The target was a TF-B3 domain-containing protein from Malvaceae.

Target sequence, possibly a single domain: MELCSKILKRTDVEVRLSFPTATMRKHFRLDQEGGKSVDFKVTDKYAKVWPFRLYTRNNGHPKPVLTKGWINFVKKNKLRVGDKVIFFVHENGDQLGIRVQRNIKLLGQEHWAEYM

Starting antibody Fv, numbered sequentially along its heavy (H:) and light (L:) chains: VH: QVQLQESGPGLVKPSETLSLTCTVSGGSISSDNNDWGWIRQPPGKGLEWIGSIFDLEFTFYNPSLKSRVTISVDTSKNQFSLKMNSMTAADTAVYYCARLLQEYYSDSGYRYTEDKEYWGQGTLVTVSS VL: QSALTQPPSVSGAPGQRVAISCTGSSAYIGPGKSVHWYQQLPRTAPKLLIYGKSNRPSGVPDRFSGSQSGTSASLVITGLQPEDEADYFCQSSLFILGLVVFGTGTKVTVL

Predicted starting complex, target first:
């Protein structure tokens, strides 16, 4: 089950991932702990585990970001602006996966190809 | 091949901080995808996971103990450590360090690290005035 | 108020079959939350006995078997031997948040 996806912008590749708030807040129950960090794990398609830190701000509109672990993931997997990152829950219900798709042009049409 | 050894004081006074160290030999603590954990067992009772450190930096704690526990790593000594504040008599237990079993999903289904799971022999910590 | 509940004790004569249950809520046992089993001989550290519901590590006799259905898991020992007298713990993990939970433990007595 897909939780969310995002097409990476420059800030997402260089600094941190700005995380879609509605779905991920509900899944992790983050709206219970404003101004808090939650560490969590995801698996990629190669069975490698990637730990991330999700941070929510104290005041005003709580928009969570992935702060720790994200740029390491970007660098080691050579992600770039325009890649689509997909977070999903495996059919088991309690394991989180990450996939990356890259836009390619095939026969004059744009396609999302599985990158990782 | 990998061996784990707990070290630290056997006696701690109430309200003070416990510090334990686990020395890893026969392998490197810096290897990827390892979950280095602390587990305790009060005499005659069950096992309680205290917490773990994953990938050297990411810590996960038992919610009931989280407020008084810190786990850290010293890669130069190939060690990881437990600090537990505000000790009471209820914290008297055998303390184990371990490289814990991992379960994760892959392209070929569920994967496990059963060949890397290993426990230290444990060290008794008594909290007494 | 353990999240994984086991009977405190079970017993059997040599050669008999014993079964140990491990029950929890769907938060702890279910799809993606496989149950593992540990054997703890007296005065020793726990040893992995069964992983991923039903798999045996190398060196574990085939008289030990595990199963899992719904929110319950079971460890079965057939052909019970005197050396099987030990404490047995089930365990599950909440992968996303990295949490580890042990069952309440079961003492197996060989009569």

Every structure and outcome described here came from a model's prediction, not from an experiment.

The first candidate changed H:tyrosine 104 to methionine in CDR-H3, where the ring had rested against the target's Ala47 and Val49. Predicted binding moved upward, and the change was kept. Methionine held on to Val49 and traded Ala47 for the target's Thr43, while H:Arg111 took up Ala47. A flexible, nonpolar chain may have fitted this strand surface better than a rigid ring.

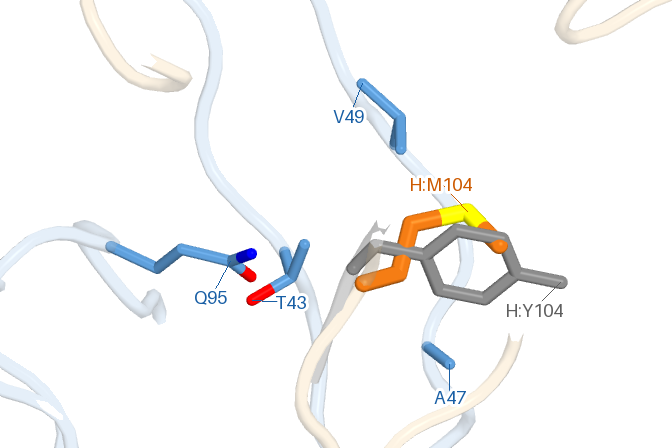
H:tyrosine 104 to methionine, with the old side chain gray, the new one orange, and target Thr43, Ala47, Val49 and Gln95 blue. Here and below, any dashes link polar atoms that lie close in one sampled model; only those that persist from model to model count as bonds in the text.

Next, H:phenylalanine 60 to tyrosine in CDR-H2 was paired with L:phenylalanine 95 to proline in CDR-L3. H:Phe60 had lain along target residues Asp39 to Lys41, and L:Phe95 had covered Lys41, Val42, Thr43, Val49 and Gln95 while its backbone bonded to Asp94. Modelled binding deteriorated sharply against the best design so far. No reliable complex emerged. Proline lacks both an aromatic ring and a backbone hydrogen to donate, though the tyrosine may have contributed too.

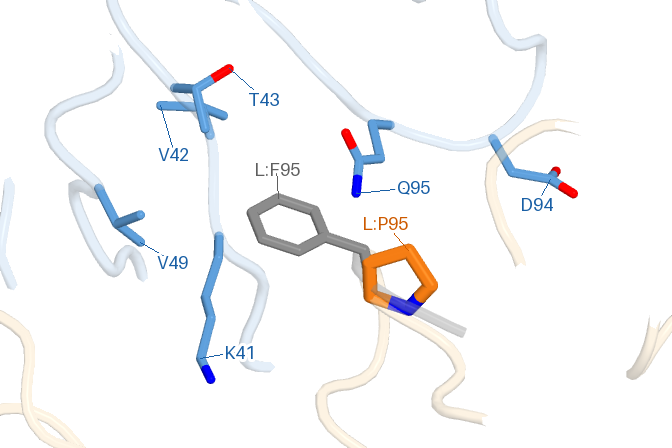
L:phenylalanine 95 to proline, with target Lys41, Val42, Thr43, Val49, Asp94 and Gln95.

Another candidate combined H:threonine 59 to serine, where the backbone bonded to target Asp39, with L:phenylalanine 95 to methionine, on the patch around target Val42. With these introduced, binding was predicted to weaken greatly. Serine preserved its bond, and methionine still reached target Asp94 and Gln95 but lost Lys41, Val42, Thr43 and Val49. That made the missing ring the likelier cause.

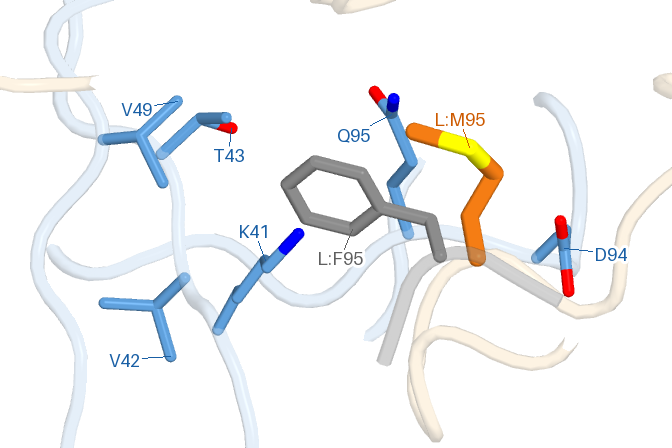
L:phenylalanine 95 to methionine, with target Lys41, Val42, Thr43, Val49, Asp94 and Gln95.

Then came H:phenylalanine 58 to leucine and L:leucine 94 to valine. The CDR-H2 ring had sat among target Asp39, Pro51, Phe52 and Lys68, while L:Leu94 only grazed target Asp94. With the best design so far as the baseline, the pair lowered predicted affinity. H:Leu58 kept the ring's partners and added Arg53, but H:Glu57 lost its salt bridge to Lys68, and L:Val94 made no lasting contact. The smaller residue at H:58 may have let its loop settle differently.

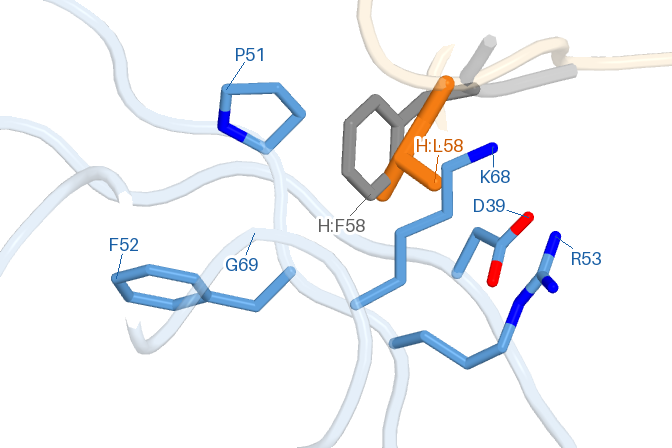
H:phenylalanine 58 to leucine, with target Asp39, Pro51, Phe52, Arg53 and Lys68.

H:phenylalanine 54 to isoleucine was tried alone, replacing a CDR-H2 ring that spanned target Lys41, Val49 and Pro51. Once it was applied, computed binding went down steeply. Isoleucine merely brushed Lys41, H:Asp32 lost its salt bridge to target Lys48, and H:Asn33 lost its bond to the Val49 backbone. Hydrophobicity alone apparently could not replace the ring's reach and flat face.

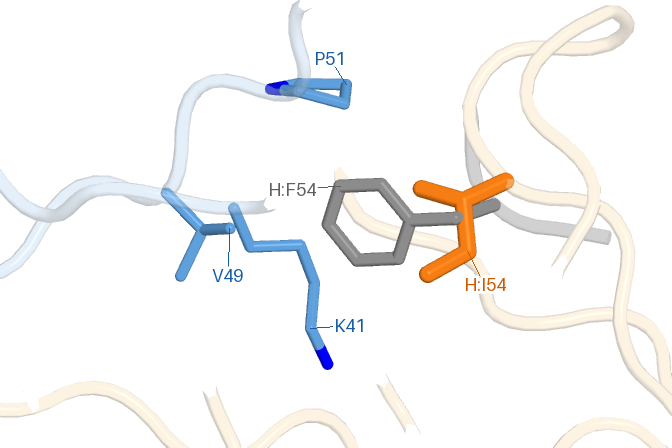
H:phenylalanine 54 to isoleucine, with target Lys41, Val49 and Pro51.

H:phenylalanine 58 to leucine, beside target Pro51 and Phe52, returned with H:tyrosine 110 to glutamine, at a CDR-H3 position that had skimmed target Asn92. Relative to the best design so far, this candidate was expected to bind worse. Glutamine found no stable partner, and H:Glu57 again lost its salt bridge to target Lys68. The repeat cast suspicion on the leucine without isolating it.

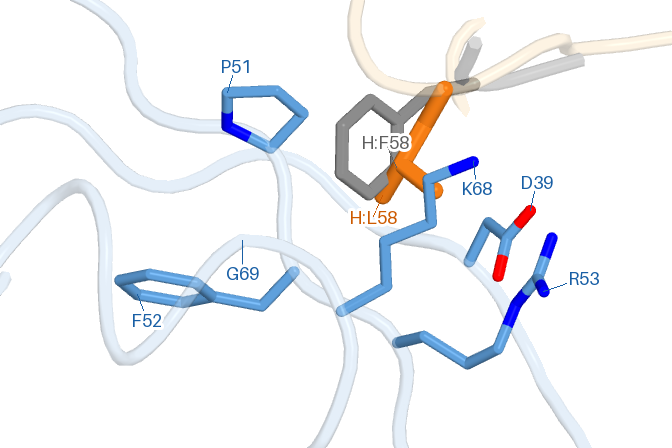
H:phenylalanine 58 to leucine among target Asp39, Pro51, Phe52, Arg53 and Lys68.

The next pair was H:threonine 113 to serine and L:isoleucine 96 to lysine. H:Thr113 had no regular target contact. L:Ile96, in CDR-L3, lay against target Phe28, Asp94, Gln95 and Leu96 and paired backbones with Lys41. The predicted direction for binding was upward, and both changes were carried forward.

Lysine retained most of those contacts and added hydrogen bonds to target His27 and the Gly93 backbone, plus one from its own backbone to Asp94. Its hydrocarbon stem probably stood in for isoleucine while its amine reached polar partners. H:Ser113 still made no lasting contact, so lysine was the likelier contributor, though it was not tested alone. H:Glu57 swapped its salt bridge with target Lys68 for a backbone hydrogen bond, suggesting that the bridge itself was dispensable.

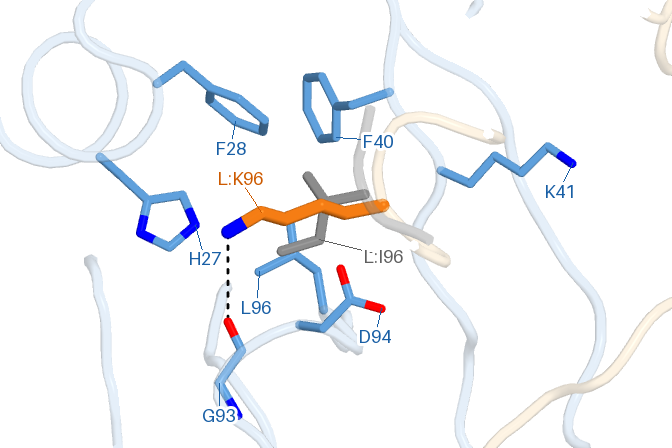
L:isoleucine 96 to lysine, with target His27, Phe28, Lys41, Gly93, Asp94 and Leu96.

In CDR-L1, L:lysine 33 to histidine replaced a residue that formed a salt bridge with target Asp94. Predicted binding held about steady, and the best design so far stayed in place. Histidine made only glancing contact with Asp94, while H:Phe58 gained target Gly69. The bridge may have been worth little, or shifts elsewhere may have offset its loss.

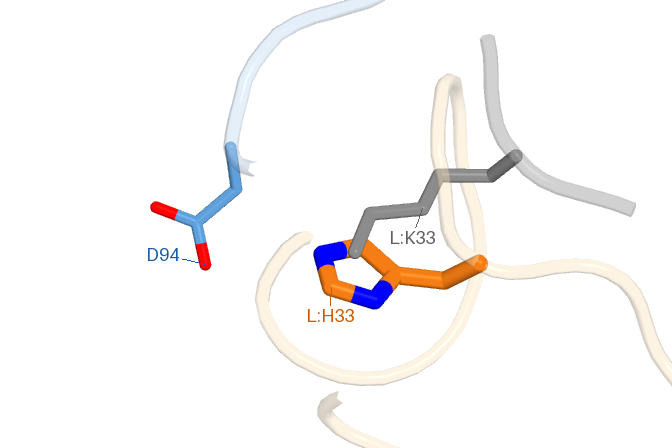
L:lysine 33 to histidine, with target Asp94.

H:phenylalanine 58 to arginine came with L:leucine 97 to serine. The ring had touched target Asp39, Pro51, Phe52 and Lys68, and the CDR-L3 leucine had leaned on target Phe28. With both introduced, modelled binding weakened greatly. Arginine formed a salt bridge with Asp39 but lost Phe52 and sat near the target's positive Arg53, while serine let go of Phe28. The new charge pair probably could not repay the repulsion and lost nonpolar packing.

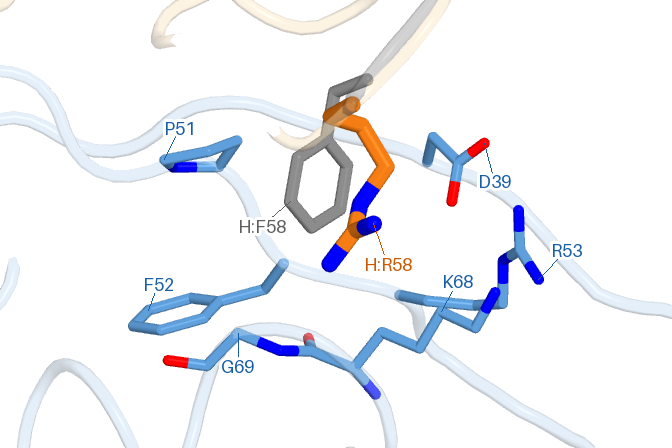
H:phenylalanine 58 to arginine, with target Asp39, Pro51, Phe52, Arg53 and Lys68.

H:phenylalanine 54 to isoleucine was then joined by H:phenylalanine 60 to glutamine. Both rings had touched target Lys41, the former also Val49 and Pro51, the latter Asp39. Compared with the best design so far, the changes lowered predicted affinity severely. The binder could not be placed with confidence. Isoleucine had already been costly alone, so glutamine's share remained unclear.

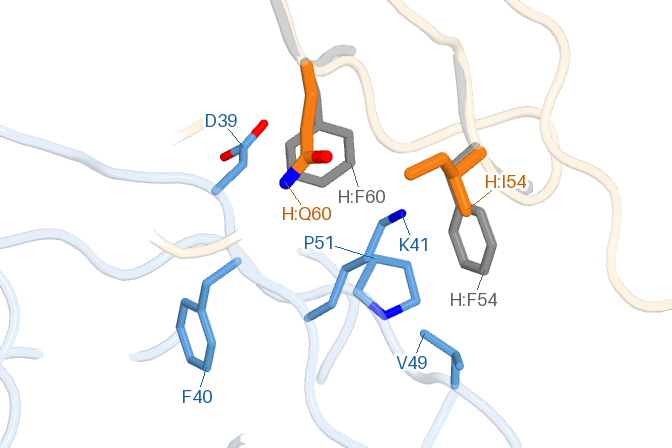
H:phenylalanine 54 to isoleucine and H:phenylalanine 60 to glutamine, overlaid on the earlier design's pose, with target Asp39, Lys41, Val49 and Pro51.

The following candidate carried H:aspartate 55 to threonine and L:phenylalanine 95 to tyrosine. The aspartate had grazed target Val49 and Pro51, and the ring had covered Lys41 to Thr43, Val49 and Gln95. When these were applied, computed binding went down. Threonine settled against Pro51, but tyrosine kept only Gln95 and the backbone bond to Asp94. Its added hydroxyl may have been hard to accommodate on that patch.

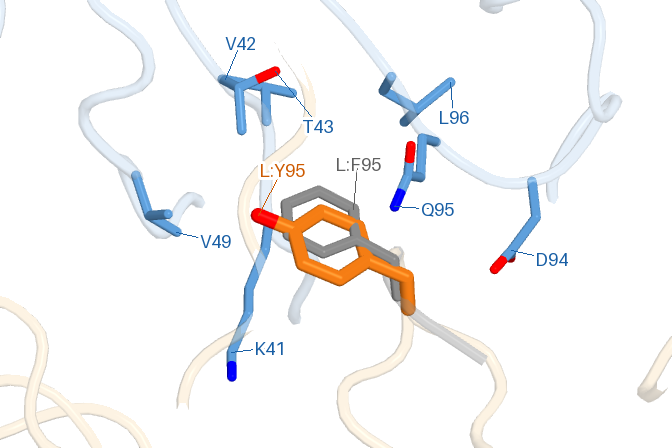
L:phenylalanine 95 to tyrosine, with target Lys41, Val42, Thr43, Val49, Asp94 and Gln95.

H:phenylalanine 60 to leucine was combined with H:tyrosine 105 to phenylalanine. H:Phe60 had met target Asp39 and Lys41, while H:Tyr105 lay against His90 and Gln95 and bonded through its backbone to Thr43. Relative to the best design so far, the pair was expected to bind far worse. No dependable pose was found, so contacts could not show whether the lost ring or the lost hydroxyl mattered more.

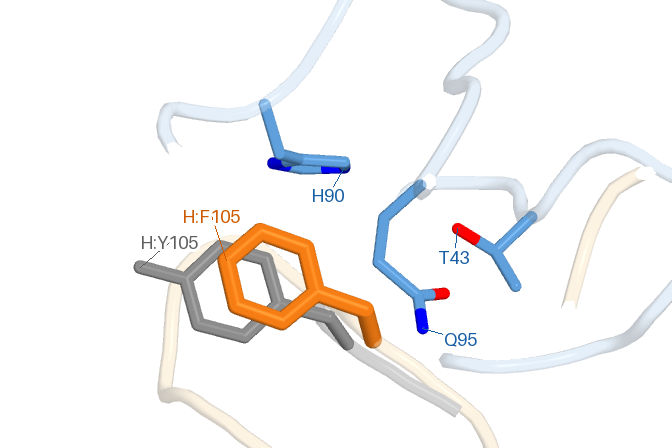
H:tyrosine 105 to phenylalanine, with target Thr43, His90 and Gln95.

Another pairing was H:phenylalanine 54 to isoleucine with L:lysine 33 to asparagine, replacing the ring over target Lys41, Val49 and Pro51 and the charged partner of target Asp94. Predicted binding moved sharply downward. The model settled on no trustworthy complex. Given the earlier single changes at these positions, losing H:Phe54 was the more plausible cause.

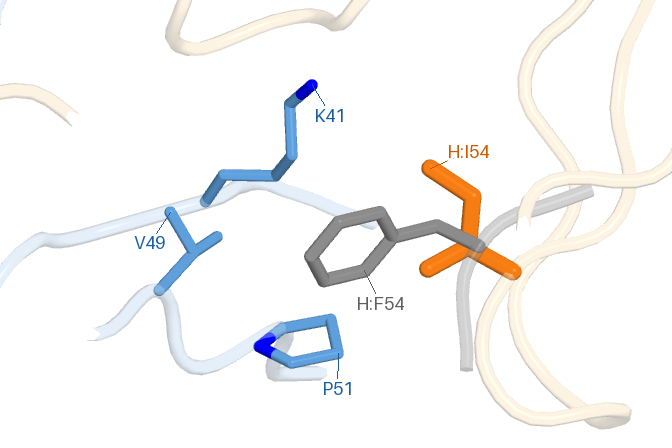
H:phenylalanine 54 to isoleucine beside target Lys41, Val49 and Pro51.

L:leucine 97 to arginine, on its own, altered a side chain resting on target Phe28. Modelled binding deteriorated versus the best design so far. Arginine kept Phe28 and reached target Val38, but L:Phe95 lost target Val42 and L:Lys96 lost its bond to target Gly93. The longer, charged chain may have nudged its neighbours out of position.

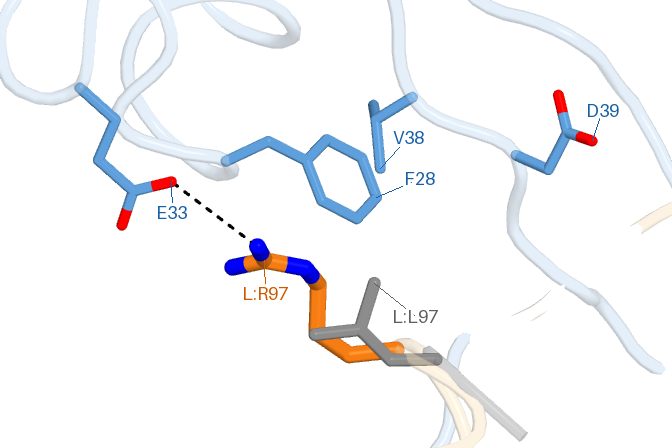
L:leucine 97 to arginine, with target Phe28, Glu33, Val38 and Asp39.

Within CDR-H3, H:serine 106 to proline accompanied H:glutamate 117 to aspartate. The serine had touched target Ala47, and the glutamate had no consistent target contact. With both introduced, binding was predicted to improve, and they were kept. Proline stayed on Ala47, and aspartate found no target partner. H:Asn33 gained a bond to the Ala47 backbone, and the L:Pro31 backbone gained one to target Asn92. Proline may have stiffened the loop favorably, but the changed residues' own contacts did not explain the gain.

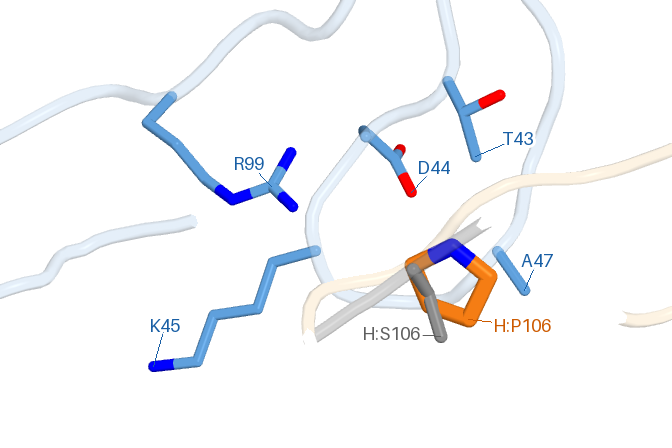
H:serine 106 to proline, with target Thr43, Asp44, Lys45, Ala47 and Arg99.

That candidate was the best overall, with far better predicted binding than the start and a confidently modelled interface. It carried H:Met104, H:Pro106, H:Ser113, H:Asp117 and L:Lys96.

Final design: VH: QVQLQESGPGLVKPSETLSLTCTVSGGSISSDNNDWGWIRQPPGKGLEWIGSIFDLEFTFYNPSLKSRVTISVDTSKNQFSLKMNSMTAADTAVYYCARLLQEMYPDSGYRYSEDKDYWGQGTLVTVSS VL: QSALTQPPSVSGAPGQRVAISCTGSSAYIGPGKSVHWYQQLPRTAPKLLIYGKSNRPSGVPDRFSGSQSGTSASLVITGLQPEDEADYFCQSSLFKLGLVVFGTGTKVTVL

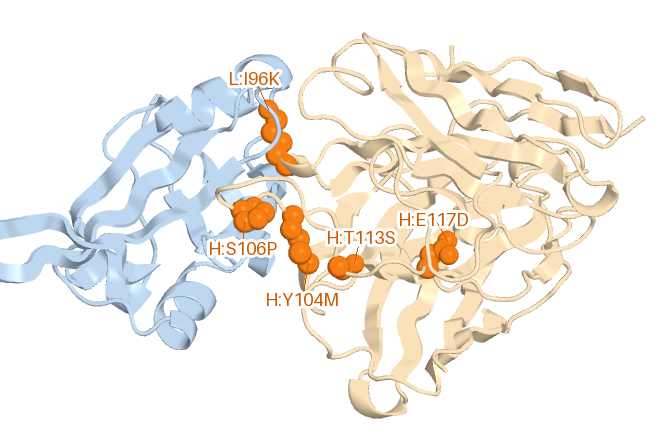
The final complex, with the target pale blue, the binder pale orange and side chains that differ from the start as orange spheres.

The predictions favored a binder that laid phenylalanines at H:54, H:58, H:60 and L:95 across the target's strands, around Asp39, Lys41, Val49 and Pro51. Every candidate that replaced one fared worse, although only H:54 was tested alone. Near target Phe28, they favored leucine at L:97 and, at L:96, a long chain with a hydrogen-bonding tip. Near target Ala47 and Val49, they favored flexible methionine at H:104 and, less certainly, proline at H:106. Salt bridges from H:Asp32, H:Asp107 and L:Lys33 to target Lys48, Arg99 and Asp94 completed the interface, though the last appeared replaceable.

The changes to avoid, by these predictions, were swapping the phenylalanines for aliphatic or polar residues, even tyrosine, and placing arginine at H:58 or L:97. New polar contacts looked most useful when the nonpolar packing beneath them stayed largely intact.